The target is a DUF5666 domain-containing protein from Microvirgula.

Target sequence: MLLIAALAGGLALPAQALPPPQAGQLLNVGADAVVAVRLDAVRRDGPSWTIWATVDEVFRAPLRRGDVIQISGFGGDRAPQVGARLVVALERRGAWWSLPSQDQAFPDSPALRAALRRG

Starting minibinder sequence: MSIEEVLDIAEEIAKEYFKDDPEKAQELFALVMKYYLKILKETGDEENAEKILAEALKKGIEEVEA

Predicted complex (target, then binder):
Amino acid sequence: MLLIAALAGGLALPAQALPPPQAGQLLNVGADAVVAVRLDAVRRDGPSWTIWATVDEVFRAPLRRGDVIQISGFGGDRAPQVGARLVVALERRGAWWSLPSQDQAFPDSPALRAALRRG
Amino acid sequence: MSIEEVLDIAEEIAKEYFKDDPEKAQELFALVMKYYLKILKETGDEENAEKILAEALKKGIEEVEA
């Protein structure tokens, strides 16, 4: 009970409606695409992971909801999880895309999506 | 057949189809996986991976050669 009350008390501050700083990071890097995606498949590709993902929403790019795209360059020792929802800023690599930096992928959230829609 | 096996098979087929052109092979592989995942999502027919892959390969070849 106390843990729940502490979380509720901590959440009262979001009423100030400041945009998440991740929105600026995604919009200001000059990426070829900024999209919300859901991961369909993941494969180890040497030191990194390649993912296949379905576009849920487009904030920048000539992509459409429902498109399936291949993204290389996910770092880390753990595989990204199938079904995960992310917002990513991507660089075009011919027929596929790359994630240039781990600072260009964030968990999806309603606040982040709302901020990205505002530009 | 698992998604990992599909990825391996699709990549091998694409590399063989364009064995003298790695960039075209990569394009075909990307297209095949695009169509495979779209068809799988639309049909929900996870037990028919080989049939879905065959259809995806057909669509990928048609697009890369168009």
């Amino acid at each position: 009970m106390l843990l729940i009350a502490a979380l509720a008390g901590g959440l009262a501050l979001p009423a100030q409606a400041l945009p998440p700083p991740q929105a600026g990071q995604l919009l200001n890097v000059g990426a070829d695409a900024v999209v919300a995606v859901r991961l369909d498949a993941v494969r180890r590709d040497g030191p990194s992971w390649t993912i296949w993902a379905t576009v849920d929403e487009v904030f920048r790019a000539p992509l459409r909801r429902g498109d399936v795209i291949q993204i290389s360059g996910f770092g880390g020792d753990r595989a990204p999880q199938v079904g995960a929802r992310l917002v990513v800023a991507l660089e075009r690599r011919g027929a596929w895309w790359s994630l240039p930096s781990q600072d260009q992928a964030f968990p999806d959230s309603p606040a982040l999506r709302a901020a990205l829609r505002r530009g | 057949m698992s998604i990992e096996e599909v990825l391996d098979i699709a990549e091998e087929i694409a590399k063989e189809y364009f064995k003298d052109d790695p960039e075209k092979a990569q394009e075909l592989f990307a297209l095949v996986m695009k169509y495979y995942l779209k068809i799988l999502k639309e049909t929900g027919d996870e037990e028919n991976a080989e049939k879905i892959l065959a259809e995806a390969l057909k669509k990928g070849i048609e697009e890369v050669e168009a």

Every effect on binding described here comes from a computational assessment of a modelled structure, not from an experiment.

## Round 1: L7I

Leu7, in helix 1 of the binder, rests against the target's Arg43 and Trp52. The substitution L7I is predicted to boost binding greatly, and the variant becomes the template, the design on which further substitutions are made.

Ile7 touches the same residues. Elsewhere, binder Lys41 gains a contact with target Thr54, while binder Ile3 loses its contact with target Ala41. Isoleucine branches closer to the backbone than leucine, and this shape may let the binder settle more snugly.

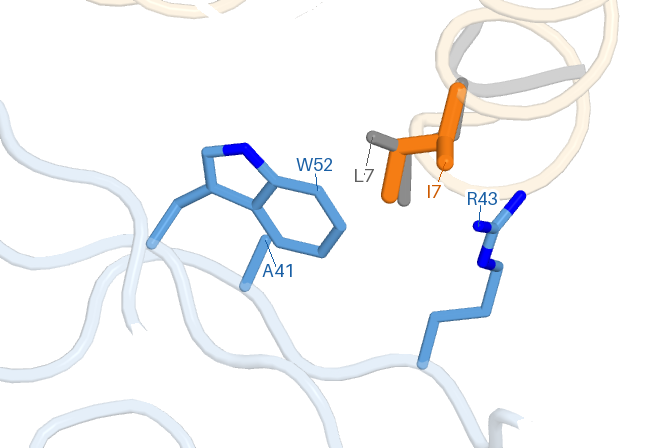
L7I, with the old side chain in gray, the new one in orange, and target residues Ala41, Arg43 and Trp52 in blue. Only one of the repeated predictions is pictured each time, with dashes for its possible hydrogen bonds; the discussion ignores those that don't recur across predictions.

## Round 2: A30V

A30V enlarges a helix 2 alanine that touches the target's Ala95. The change is predicted to boost binding, so the template now carries both Ile7 and Val30.

Val30 still meets Ala95, although neighbouring binder Leu31 no longer does. Valine's extra methyl groups probably fill a little spare room against this small, nonpolar partner.

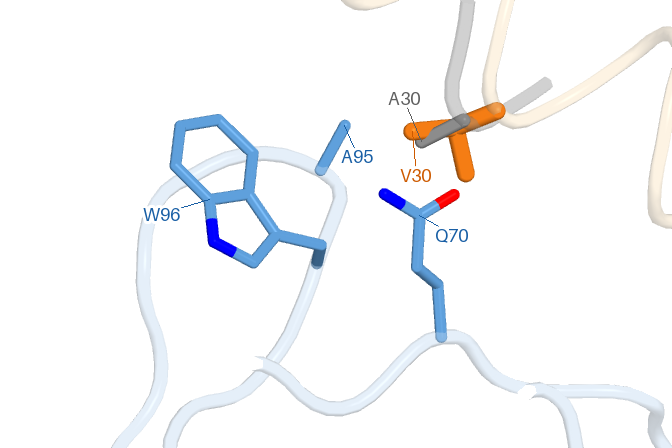
A30V beside target residues Gln70, Ala95 and Trp96.

## Round 3: I61K

Binder Ile61, in helix 3, has no persistent contact with the target. Making it a lysine, I61K, leaves predicted binding about the same, and the template is kept. Lys61 finds no regular partner on the target either, which may be why such a different side chain matters so little.

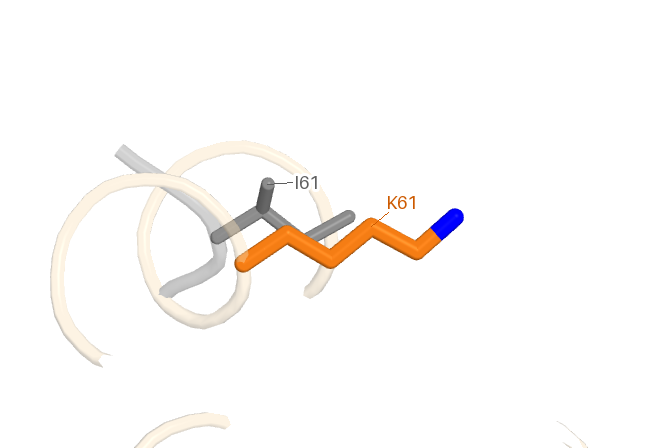
I61K, with no target residue near enough to be drawn.

## Round 4: E12K

E12K reverses the charge of a helix 1 glutamate that does not consistently touch the target. Binding is predicted to hold steady, and the substitution is not carried forward. Lys12 also stays out of the interface, so the target appears indifferent to the sign of this charge.

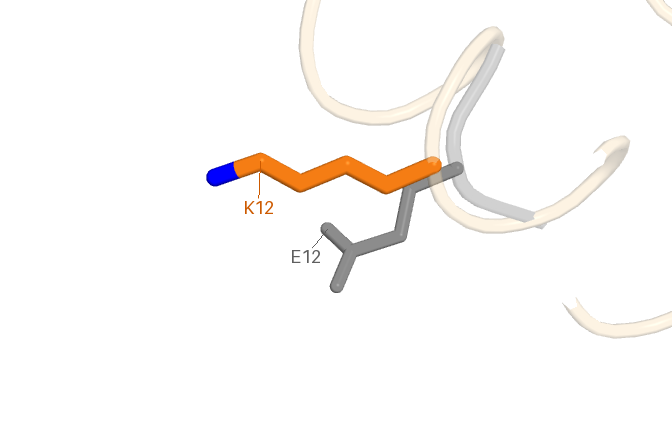
E12K, with no target residue in drawing range.

## Round 5: L31F

In the template, Leu31 of helix 2 has no lasting target contact. L31F replaces it with an aromatic residue and is predicted to diminish binding, so leucine stays.

Phe31 does not engage the target either, but binder Lys38 loses its contact with target Val68. The effect is presumably indirect, perhaps a small shift in how helix 2 lies.

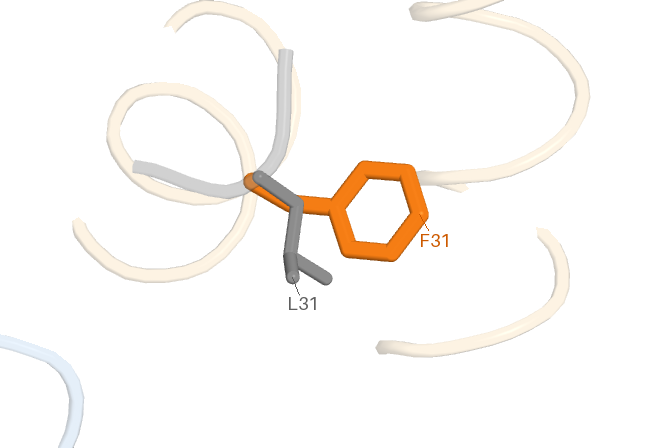
L31F, with no target residue close enough to show.

## Round 6: V30W

V30W puts the largest side chain where binder Val30 meets target Ala95. This is predicted to diminish binding sharply, and the template keeps valine.

Trp30 leaves Ala95 and lies against the target's Val68, Ile69 and Gln70. The indole ring probably cannot fit where valine sits. Touching more of the target does not necessarily mean fitting it better.

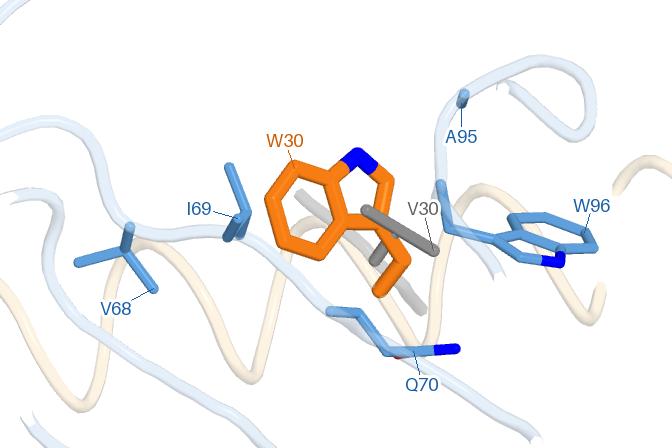
V30W with target residues Val68, Ile69, Gln70, Ala95 and Trp96.

## Round 7: A54E

The binder's Ala54 sits in helix 3 without a regular partner on the target, and A54E gives it a negative charge. No appreciable change in binding is predicted, so the template stands. Glu54 likewise forms no lasting contact, which suggests that it is too far from the interface to matter.

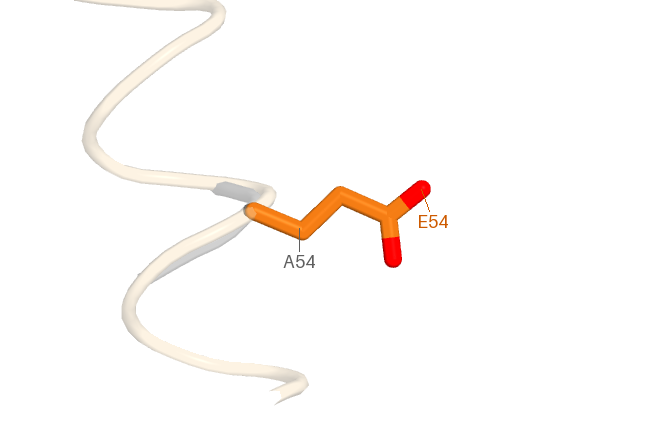
A54E, with no target residue nearby to draw.

## Round 8: V30Q

V30Q exchanges the binder valine that touches target Ala95 for a longer, polar glutamine. Predicted binding is greatly diminished, and the variant is set aside.

Gln30 still touches Ala95, so the difference seems to lie in the quality of the contact. An amide gives up favorable interactions with water on entering an interface, and an alanine methyl group offers no hydrogen bond in return. The extra length may also crowd the site.

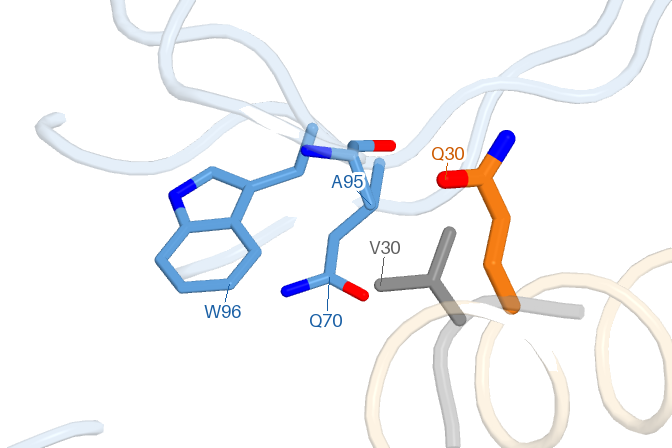
V30Q near target residues Gln70, Ala95 and Trp96.

## Round 9: M33Q

Met33, in binder helix 2, lies against the target's Trp52. M33Q keeps a similar length but makes the side chain polar. It is predicted to diminish binding severely, and methionine is retained.

The variant cannot be placed reliably on the target, so its contacts are unknown. A reasonable inference is that the Trp52 ring needs the nonpolar cover that methionine supplies.

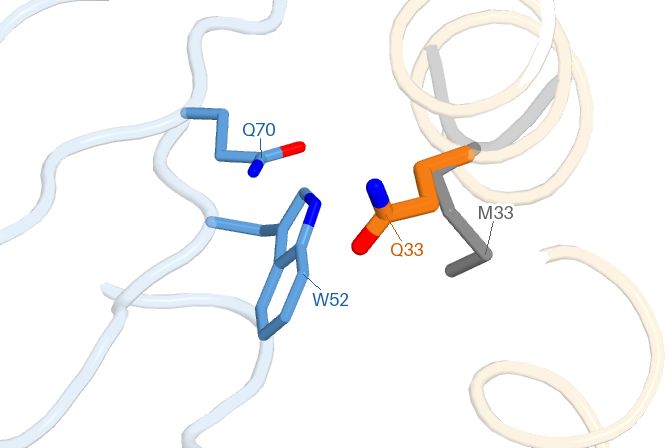
M33Q laid onto the template's pose, with target residues Trp52 and Gln70.

## Round 10: E4I

E4I makes a hydrophobic residue of binder Glu4, which lies early in helix 1 and has no stable target contact. The prediction is for essentially unchanged binding, and the template keeps Glu4.

Ile4 does reach the target's Arg43 and rests against it. This new contact may be too peripheral to add much.

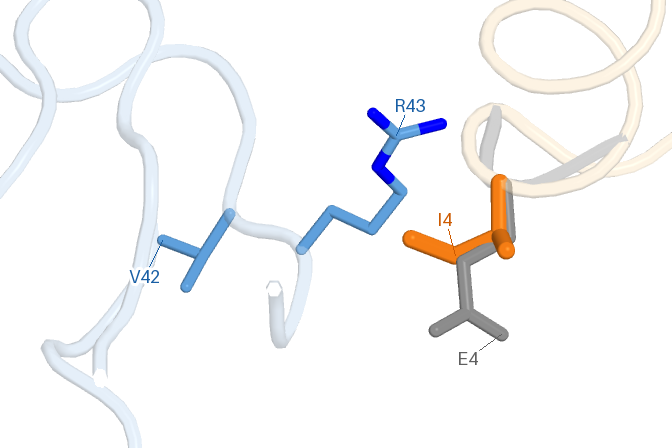
E4I beside target residues Val42 and Arg43.

## Round 11: L37Q

Binder Leu37, in helix 2, nestles among Asp40, Trp52 and Val68 on the target's strands. With the substitution L37Q, binding is predicted to diminish steeply, so the template is unchanged.

No dependable bound arrangement emerges. Leucine probably joins the nonpolar surfaces of Trp52 and Val68 into one buried patch, a role that a polar amide fills poorly.

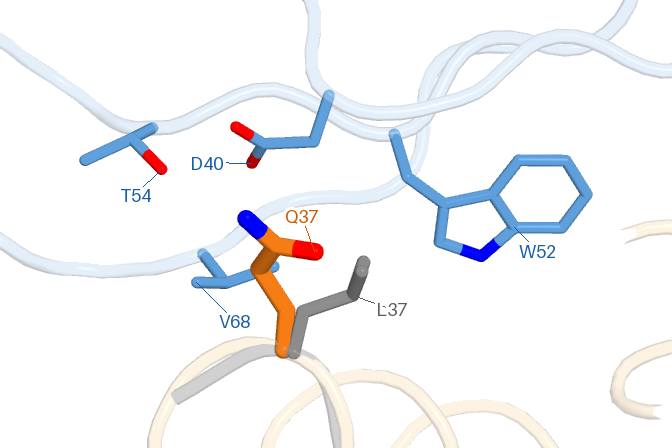
L37Q laid onto the template's pose, with target residues Asp40, Trp52, Thr54 and Val68.

## Round 12: L37H

L37H places an imidazole ring where binder Leu37 touches target Asp40, Trp52 and Val68. It is predicted to diminish binding greatly, and leucine remains.

The position of the binder becomes uncertain, so no new contact can be trusted. Histidine can in principle pair with an aspartate or stack on a tryptophan, but its flat, polar ring seems a poor replacement for leucine's branched hydrocarbon here.

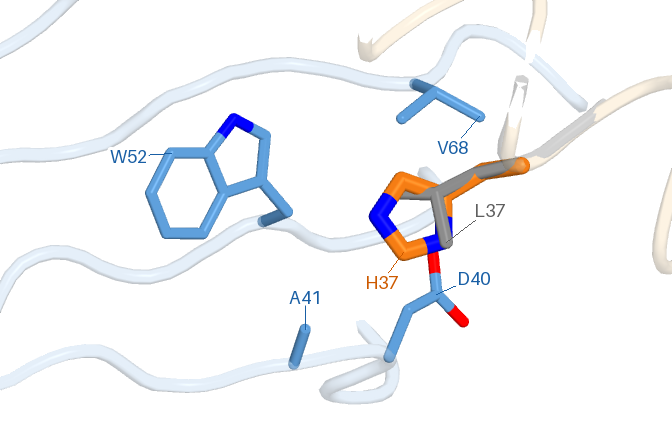
L37H with target residues Asp40, Ala41, Trp52 and Val68.

## Round 13: F29Y

Phe29, in helix 2 of the template, leans on the target's Trp52. F29Y adds just a hydroxyl group to its ring. The addition is predicted to diminish binding and is not adopted.

Tyr29 forms a hydrogen bond with target Arg43 but no longer lies against Trp52. The new bond, which has to compete with water, apparently does not repay the lost aromatic contact.

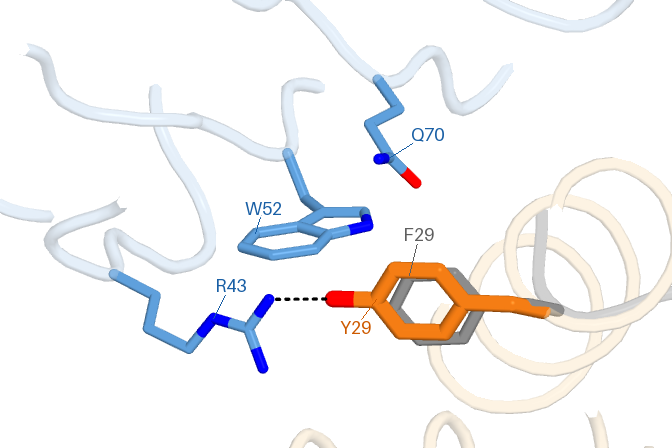
F29Y with target residues Arg43, Trp52 and Gln70.

## Round 14: D8E

Binder Asp8, in helix 1, forms a salt bridge with the target's Arg43. D8E lengthens the side chain while keeping its charge. Predicted binding hardly moves, and Asp8 stays in the template.

Glu8 makes the same salt bridge. Arginine is long and flexible, so it can probably meet a carboxylate at either distance.

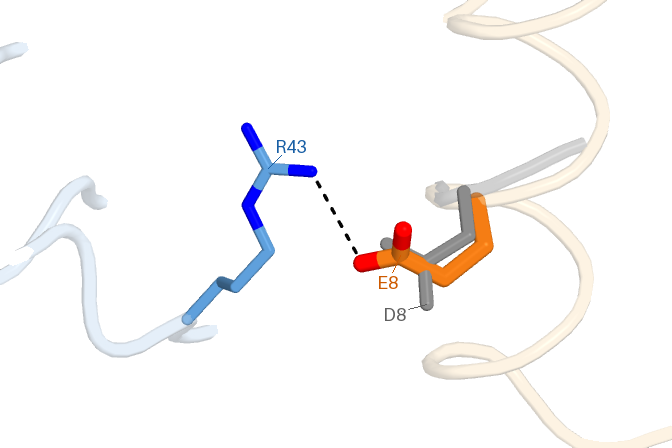
D8E next to target residue Arg43.

## Round 15: K38W

K38W replaces a helix 2 lysine that lies along the target's Val68. Tryptophan at this position is predicted to diminish binding, so lysine is kept.

Trp38 only grazes Val68. The flexible hydrocarbon stem of lysine can follow a surface that a rigid indole may be unable to match, even though tryptophan is more hydrophobic overall.

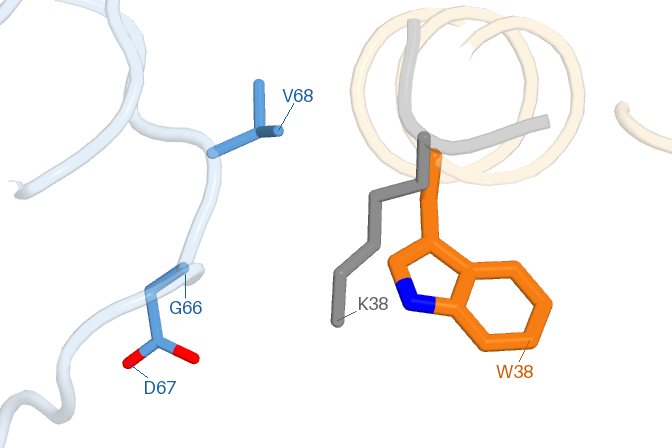
K38W with target residues Gly66, Asp67 and Val68.

## Round 16: K34W

Binder Lys34, one turn earlier in helix 2, makes only glancing contact with target Val68. K34W is predicted to diminish binding by a wide margin, and the template stays as it is.

Trp34 presses against Val68 and forms a hydrogen bond to its backbone, both of which look favorable. However, the binder's Lys41 now sits close to the target's Arg38, another positive charge. The bulky ring may shift the binder, with repulsion and a poorer overall fit outweighing the local gain.

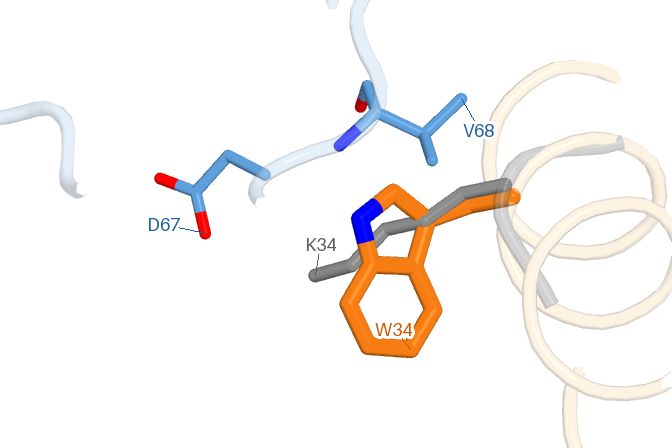
K34W beside target residues Asp67 and Val68.

## Round 17: L37D

L37D puts a short, acidic side chain in place of the binder leucine that contacts target Asp40, Trp52 and Val68. Binding is predicted to diminish drastically, and the substitution is dropped.

As with glutamine and histidine, the modelling yields no trustworthy placement. Repulsion from Asp40 could contribute, but the explanation common to all three variants is the loss of a well-fitting hydrophobic side chain.

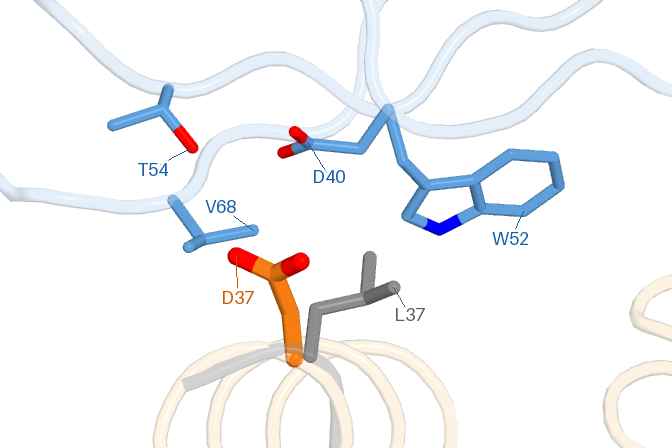
L37D laid onto the template's pose, with target residues Asp40, Trp52, Thr54 and Val68.

## Round 18: V30M

V30M swaps binder Val30, which rests on target Ala95, for a longer residue that is still nonpolar. The swap is predicted to diminish binding strongly, so valine is retained.

Met30 keeps the Ala95 contact and also reaches target Trp96, so the contacts alone do not explain the result. Since methionine, glutamine and tryptophan all fare poorly despite their different chemistry, size and shape are the likely constraint.

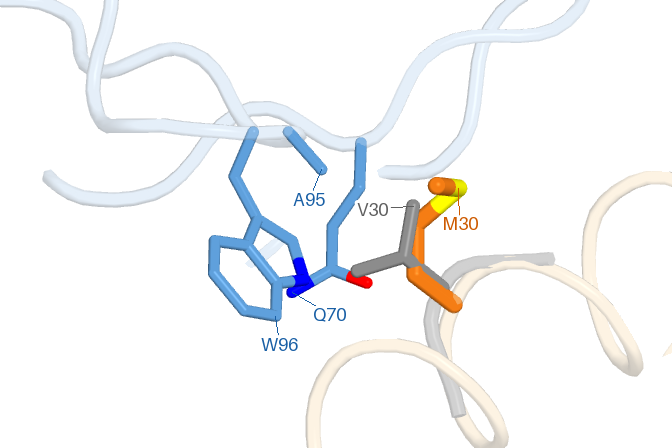
V30M with target residues Gln70, Ala95 and Trp96.

## The resulting design

The best design overall carries L7I and A30V, which together are predicted to boost binding greatly over the starting minibinder. Its interface is modelled with confidence.

Final sequence: MSIEEVIDIAEEIAKEYFKDDPEKAQELFVLVMKYYLKILKETGDEENAEKILAEALKKGIEEVEA

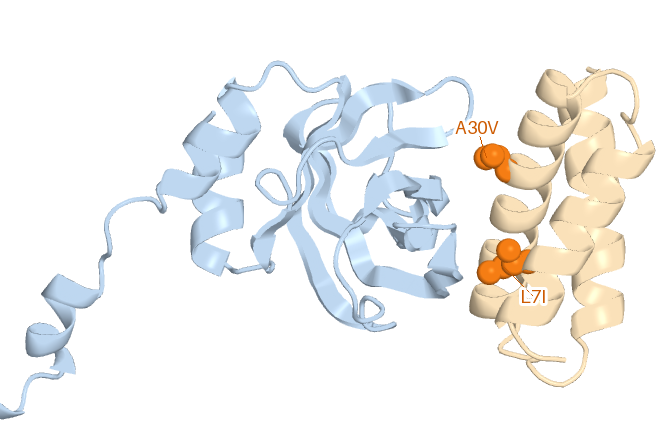
The whole final complex, with the target in pale blue, the binder in pale orange, and the side chains changed by L7I and A30V as orange spheres.

## What this target wants from a binder

The predictions favor a close-fitting hydrophobic cluster around the target's Trp52, supplied by binder Ile7 from helix 1 and Phe29, Met33 and Leu37 from helix 2. Position 7 does much better with isoleucine than with leucine, and position 29 prefers phenylalanine to tyrosine. Positions 33 and 37 appear to need nonpolar side chains, since every polar replacement tried is predicted to diminish binding greatly. Binder position 30, facing target Ala95, favors a compact hydrophobic residue: valine improves on alanine, while the longer side chains tried do far worse.

Around this cluster, binder Asp8 and Glu11 form salt bridges with target Arg43, and either acidic residue serves at position 8. Binder Lys38 lies along target Val68. Binder Lys41 forms a salt bridge with target Asp40 and a hydrogen bond with target Thr54, and binder Gln26 rests on target Trp96. Positions 11, 26 and 41 are not varied, so their value is inferred from the modelled structure alone.

The predictions argue against polar groups in the cluster, extra bulk at binder position 30, tryptophan at 34 or 38, and phenylalanine at 31. The substitutions tried at 4, 12, 54 and 61 make little difference. Overall, they favor small refinements of shape at existing nonpolar contacts over large side chains that reach for new ones.